Researcher: The site on our target, the rRNA maturation RNase YbeY from Candidatus Roizmanbacteria, sets greasy helical side chains beside charged and polar ones. A binder has to cover the first kind while leaving the others with water or a suitable partner.

The target sequence is: MINIYGSSRYKINKKGLKKFAQSVLDRYQIGKIANVNIALVGKRKMIELASKYKDENVALPVLSFSYYQDKTTSDNTLGEVVICYPQAVILAAQREKRVDQMFNTLVEHGIQNLFTK

The starting 92-residue minibinder is: PPIRVEVASRQKNGSTLYGSVVLSANGRYLAIVLSIDHDDAFVVPVDMKETTLTAEEFIRDAAAEFADEFGVDPGEAERLRDKLLAKFRAAA

The predicted pose of the binder on its target:
Amino acid sequence: MINIYGSSRYKINKKGLKKFAQSVLDRYQIGKIANVNIALVGKRKMIELASKYKDENVALPVLSFSYYQDKTTSDNTLGEVVICYPQAVILAAQREKRVDQMFNTLVEHGIQNLFTK
Amino acid sequence: PPIRVEVASRQKNGSTLYGSVVLSANGRYLAIVLSIDHDDAFVVPVDMKETTLTAEEFIRDAAAEFADEFGVDPGEAERLRDKLLAKFRAAA
């Protein structure tokens, strides 16, 4: 299951993104129903997260936080993918992509990172 | 190459207005990002193929809407707008 949250100002095709993200998640399921949270944040929050967890002082477009631990088996939440909405829109323009295409790409990378060794 | 400009304008109340504009190299995709202190952003993505308006018209409209929605003094928003337009024109 895919849950998306963030400021109501951050317009996004939520239905399309949930469908795409679920299709990505389905490629990685191993006998369990997985849940992933997608958080849309602004630049200040992303700089804070990047500084704390990556020792960087810039707003990254996406960060992933894995919760995949044995103690959470009754809640099959794999983790959270955090996307900097303004940076994602800027990146879409720079890469000559529609915004929905960029969000699909960032979410795919974010979900893949939840499964990395 | 894509056009990318960034500006900042310090307000009298001590906060800072930030503005970014990107126009893709093919001229099709415009992104405008305005914020106070990099907090929640006012974001305008535009597919230029779907409109007859110019990037400069979108920058002017975005600054006005930003001021209204975020409660920014119109004069301060106009200073941000003018900085963005000047840098955008110089990069064009």

Modeller: Every structure and binding outcome here comes from a predictive model, and none is measured. Each trial makes replacements in the best binder so far, which we call the template.

Researcher: For the A31F variant, which way does binding move?

Modeller: Sharply downward, in the prediction. The binder's A31 sits on a strand against the target's V89 and I90. Phenylalanine yields no reliable bound arrangement, so crowding by the ring is only an inference. Alanine stays.

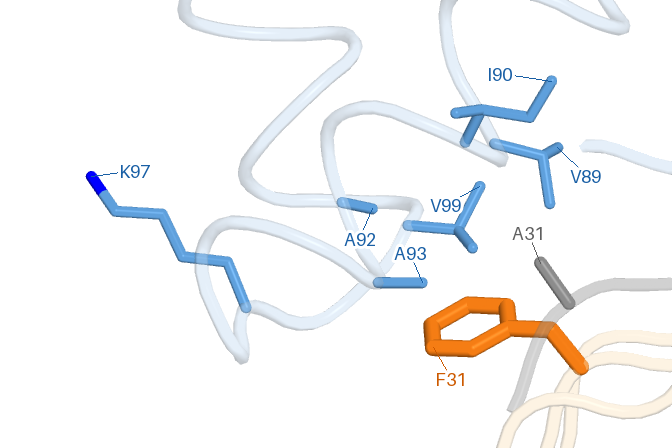
A31F near target V89, I90, A93 and V99, with the old side chain gray, the new one orange and target residues blue. The close-ups each come from a single predicted structure, whose polar contacts are dashed; the discussion ignores those that don't recur across predictions.

Researcher: True or false: A41Y changes binding very little.

Modeller: False; predicted binding deteriorates greatly. The binder's loop alanine touches target P86 and hydrogen bonds through its backbone to Y10. Tyrosine reaches target G42 and K43, but the Y10 bond goes, as does some packing by binder V22, V33 and H38. The ring probably disturbs the wider fit, and it is discarded.

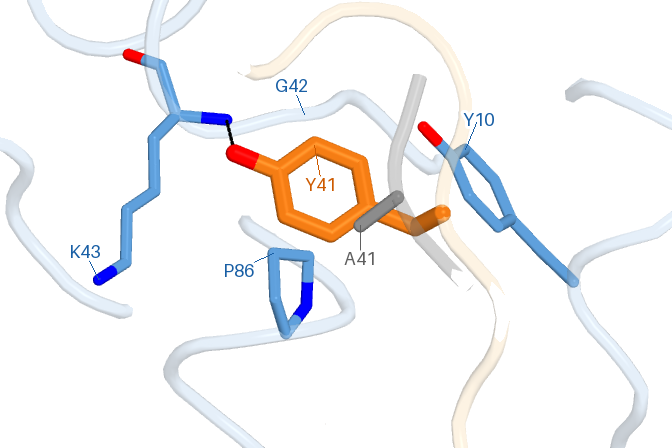
A41Y with target Y10, G42, K43 and P86.

Researcher: Gain, loss or no change from D40S with E69D?

Modeller: A predicted loss, so neither is kept. Serine, like aspartate, only grazes the target loop around S7 and Y10, while the shortened acid on the binder's helix still pairs with target R9. The contacts leave this loss unexplained.

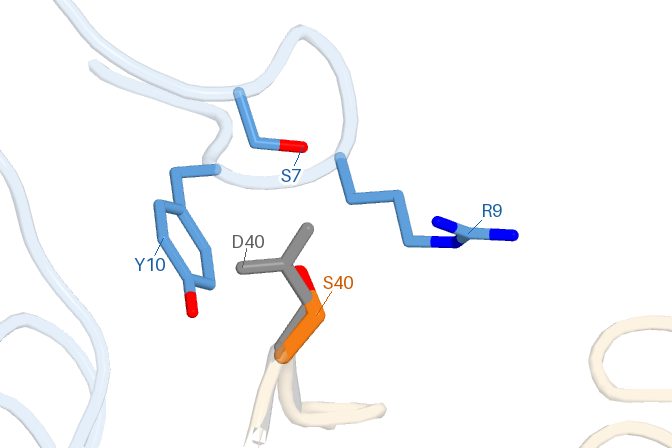
D40S with target S7, R9 and Y10.

Researcher: Is the binder worse after D40E?

Modeller: No, it is predicted to bind better. One extra methylene apparently supplies the reach that aspartate lacks: glutamate lies against target S7, R9 and Y10, hydrogen bonds to the serine and forms a salt bridge with the arginine. E40 enters the template.

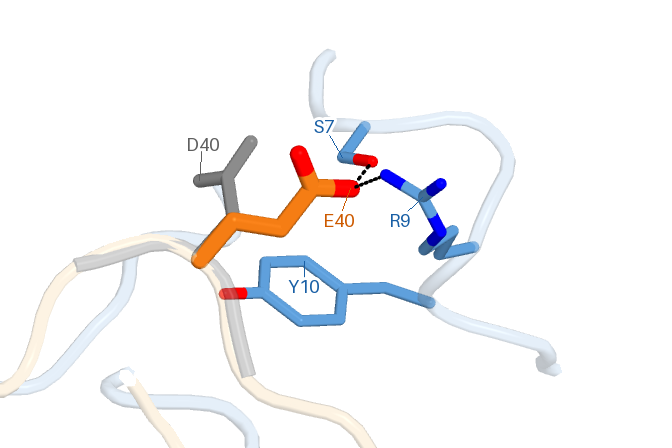
D40E with target S7, R9 and Y10.

Researcher: Tell me whether Y29Q, V43A and E69P together affect binding.

Modeller: They seem to: modelled binding weakens. On the strands, glutamine loses the tyrosine's contacts with target K97 and R98, and alanine loses target P86. Proline gives up the salt bridge to target R9 and may strain the binder's helix. Any of these could contribute, and the template stands.

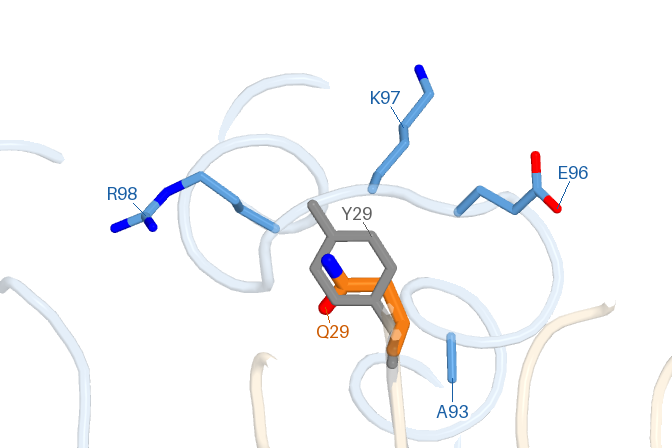
Y29Q with target A93, E96, K97 and R98.

Researcher: What do N26A, E40D and A41G do to affinity?

Modeller: They lower the predicted affinity and are dropped. Alanine keeps the backbone bond to target E96, but aspartate loses target S7 and R9, and glycine loses the P86 contact and the bond to Y10. New bonds from binder S24 and A25 to target E96 apparently cannot compensate.

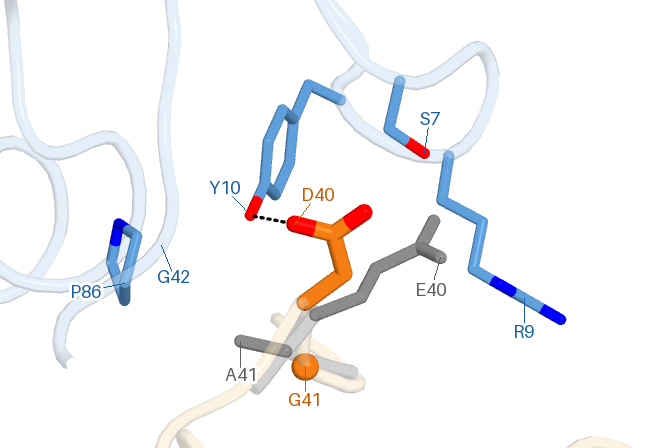
E40D and A41G with target S7, R9, Y10, G42 and P86.

Researcher: In which direction does the trial of S24D with D39N take binding?

Modeller: Far downward, as computed. The new aspartate sits near target E96, where like charges probably repel, and asparagine reduces a salt bridge with target R44 to a hydrogen bond. The binder also shifts, and its N26 lets go of E96. Neither replacement is kept.

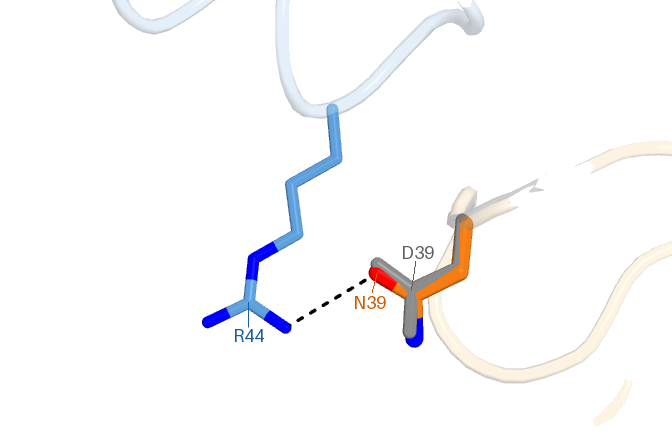
D39N with target R44.

Researcher: True or false: R4H, S20T and F58L leave binding much as it is.

Modeller: False; predicted binding improves. Histidine hydrogen bonds to target Q94, where arginine only rests against it. Threonine, a branched residue suited to strands, settles on target I90, as does binder V22. Position 58 makes no lasting target contact with either side chain. All three join the template, with the credit unresolved.

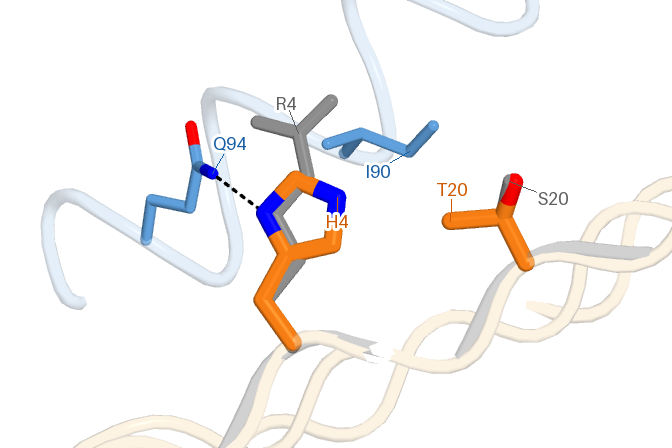
R4H and S20T with target I90 and Q94.

Researcher: Gain, loss or no change from V22P and H38K?

Modeller: A loss in the model, so both are dropped. Proline still touches target I90 and A93, but lacks the backbone NH used in strand pairing. Lysine retains the backbone bond to target R44 while bringing positive charge near K43. Strand distortion and repulsion are both plausible.

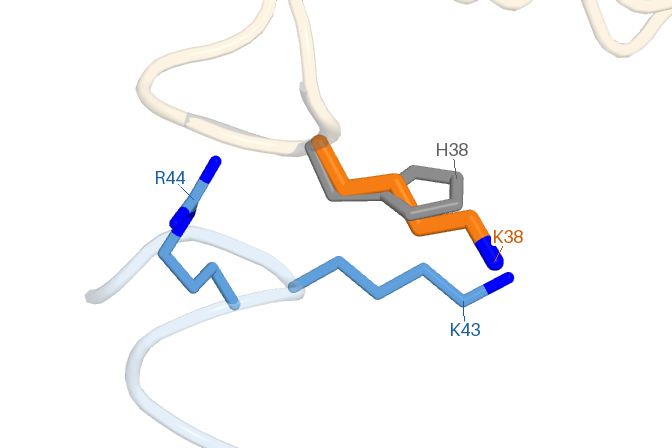
H38K with target K43 and R44.

Researcher: Is the binder worse than the template after H38S and F70H?

Modeller: Yes, it is expected to bind worse. Serine keeps target K43 and R44 as neighbours, and the new histidine keeps R9. However, binder D37 loses its backbone bond to R44 and binder E69 its salt bridge to R9, suggesting an indirect cost. The template is unchanged.

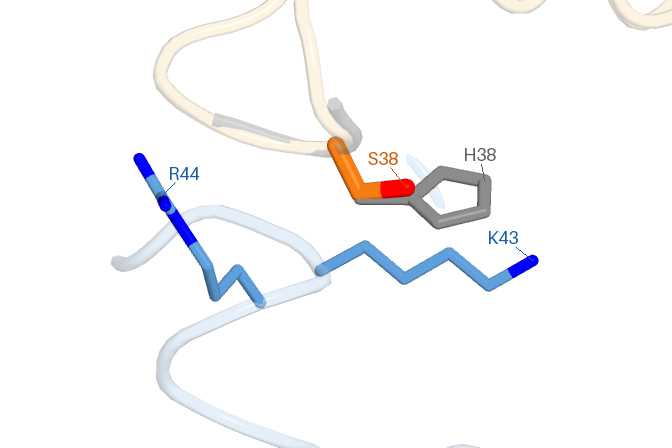
H38S with target K43 and R44.

Researcher: Tell me whether S24A, A25S and E40K affect binding.

Modeller: They seem to: predicted binding weakens greatly, and none is kept. Binder positions 24 and 25 only brush target E96, before and after. Lysine forfeits the glutamate's bonds to target S7 and R9, and binder D39 loses its bridge to target R44. Reversing the charge beside R9 is the likeliest cause, though this trial does not isolate it.

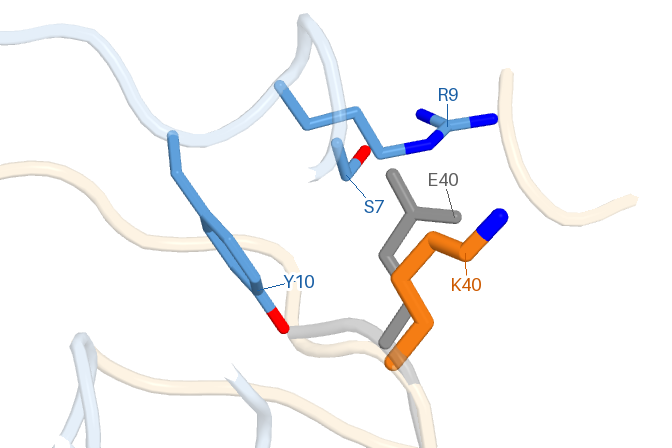
E40K with target S7, R9 and Y10.

Researcher: What does A31F with D47W do to affinity?

Modeller: It lowers computed affinity steeply. Phenylalanine extends from target V89 to A93 and V99, but binder Y29 loses target A93 and K97, and binder V33 loses target P86. Position 47 has no stable contact either way. Since A31F alone also fares badly, the ring probably wedges the surfaces apart. Both are discarded.

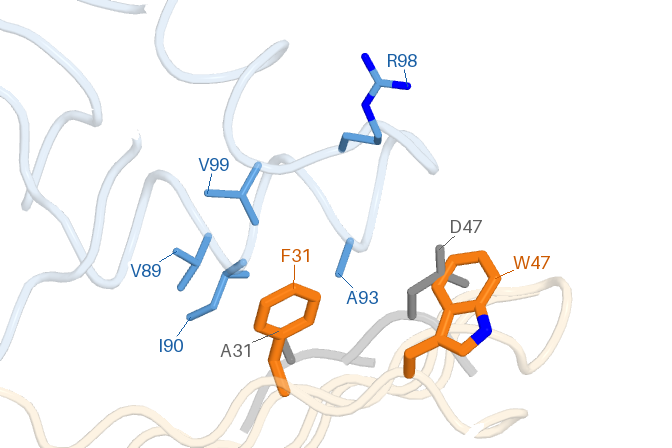
A31F and D47W with target V89, I90, A93, R98 and V99.

Researcher: Which way does binding go with H38M, A41F and D47T?

Modeller: Strongly downward, by prediction. Methionine keeps only the backbone bond to target R44, and threonine scarcely meets R98. Phenylalanine reaches target G42 and K43, but the bond to Y10 disappears, along with binder E40's packing on the target loop. As with tyrosine, bulk at binder position 41 may displace its neighbours. The template stands.

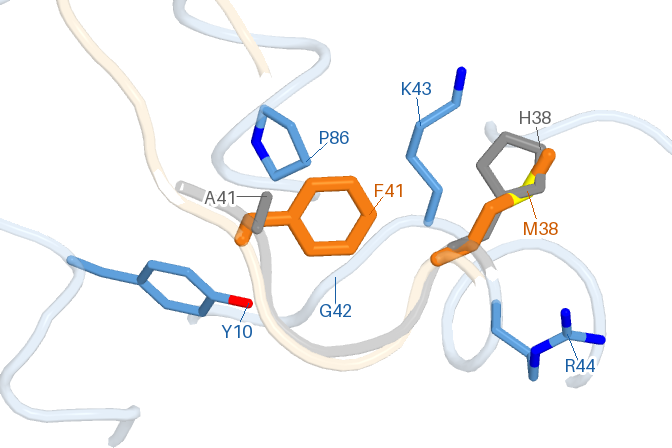
A41F and H38M with target Y10, G42, K43, R44 and P86.

Researcher: True or false: H4P with D68R makes little difference.

Modeller: False; modelled binding improves. Proline trades the histidine's hydrogen bond for packing against target I90 and Q94, while binder P2 gains a backbone bond to Q94 and binder V22 loses target A93. Proline may steady this loop in a useful shape. Position 68 has no persistent target contact, but an indirect contribution remains possible. Both are carried forward.

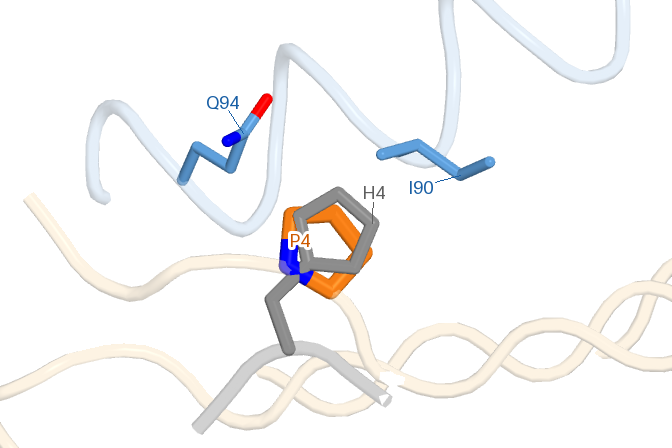
H4P with target I90 and Q94.

Researcher: Gain, loss or no change from V43L?

Modeller: A predicted loss. Leucine adds target Y10 to the valine's contacts with Y85, P86 and V89, yet binder V33, P45 and E69 each give up an interaction. The longer side chain seems to unsettle a close fit, so valine stays.

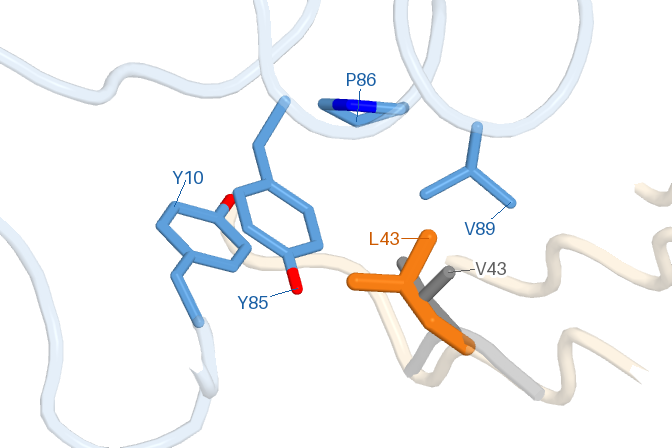
V43L with target Y10, Y85, P86 and V89.

Researcher: Is the binder worse after V22K, E40Q and E69L?

Modeller: Yes, it is predicted to bind far worse. Lysine leaves target I90 for A93 and Q94. Glutamine hydrogen bonds to target S7 and R9, but with leucine at binder position 69, both salt bridges to R9 are gone. Lost charge pairing and altered packing may both matter. None is kept.

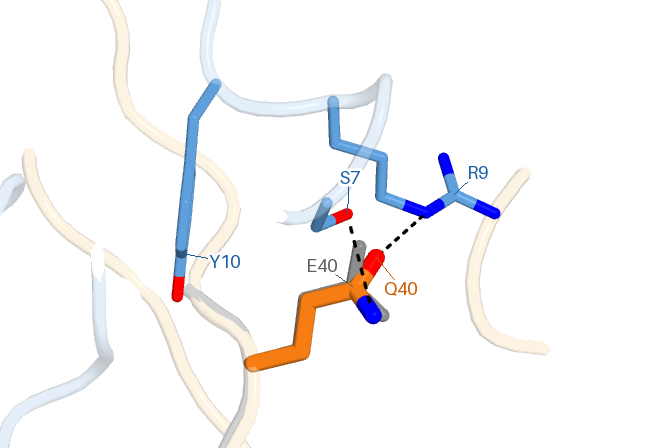
E40Q with target S7, R9 and Y10.

Researcher: Tell me whether V33L, D39N and E40I affect binding.

Modeller: They appear to: computed binding weakens. Leucine holds target P86 but loses I90, and asparagine surrenders the bridge to R44. Isoleucine still lies against target S7, R9 and Y10 without the glutamate's polar bonds, suggesting that covering this loop is not enough. The template stays.

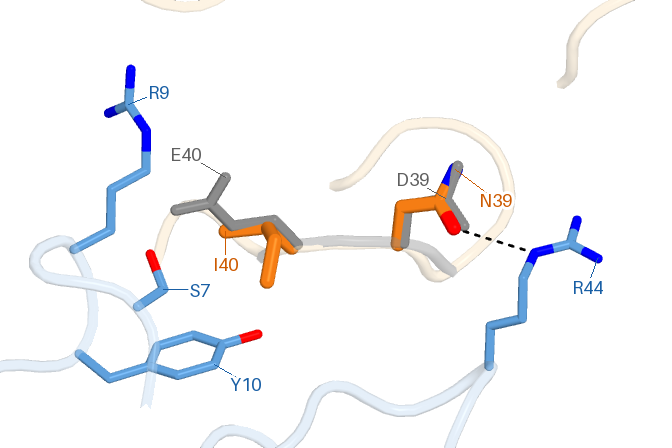
E40I and D39N with target S7, R9, Y10 and R44.

Researcher: What does V22M do to affinity?

Modeller: Nothing meaningful; predicted affinity holds steady. Methionine extends beyond target I90 to A93 and Q94, while binder P4 loses its contact with Q94. The changes may cancel, and valine is retained.

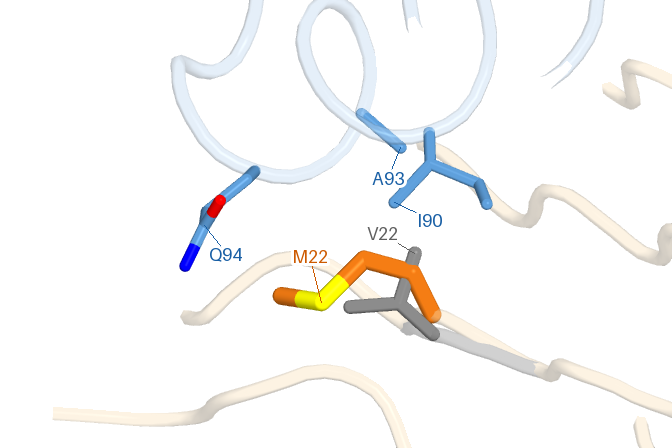
V22M with target I90, A93 and Q94.

Researcher: Which design comes out best overall?

Modeller: The template carrying R4P, S20T, D40E, F58L and D68R, which is predicted to bind far better than the start and has a confidently modelled interface.

Its sequence is: PPIPVEVASRQKNGSTLYGTVVLSANGRYLAIVLSIDHDEAFVVPVDMKETTLTAEELIRDAAAEFAREFGVDPGEAERLRDKLLAKFRAAA

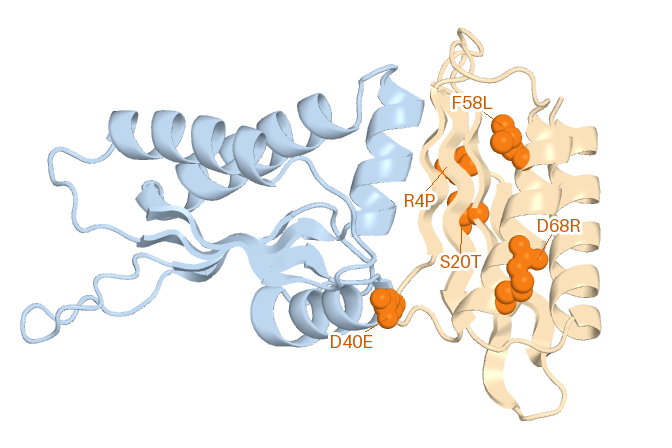
The final complex, with the target pale blue, the binder pale orange and side chains that differ from the start as orange spheres.

Researcher: What does this target want from a binder?

Modeller: The predictions favor compact side chains over target P86, V89 and I90, supplied by binder T20, V22, A31, V33, A41, V43 and P45. At the edge of that patch, binder P2 and P4 meet target Q94, while binder N26 and the aromatic Y29 cover the region around target E96.

They also favor acids facing the target's arginines: glutamate at binder positions 40 and 69 for R9, and aspartate at 39 for R44, next to binder H38's backbone bond. The evidence is cleanest for the reach of E40, since the other acids change only in combinations.

The predictions argue against aromatic rings at binder positions 31 and 41 and leucine at 43, although 22 tolerates methionine. Less directly, they disfavor positive charge near target R9 or K43 and negative charge near E96. A larger side chain that gains contacts of its own can still lower predicted affinity when its neighbours lose theirs.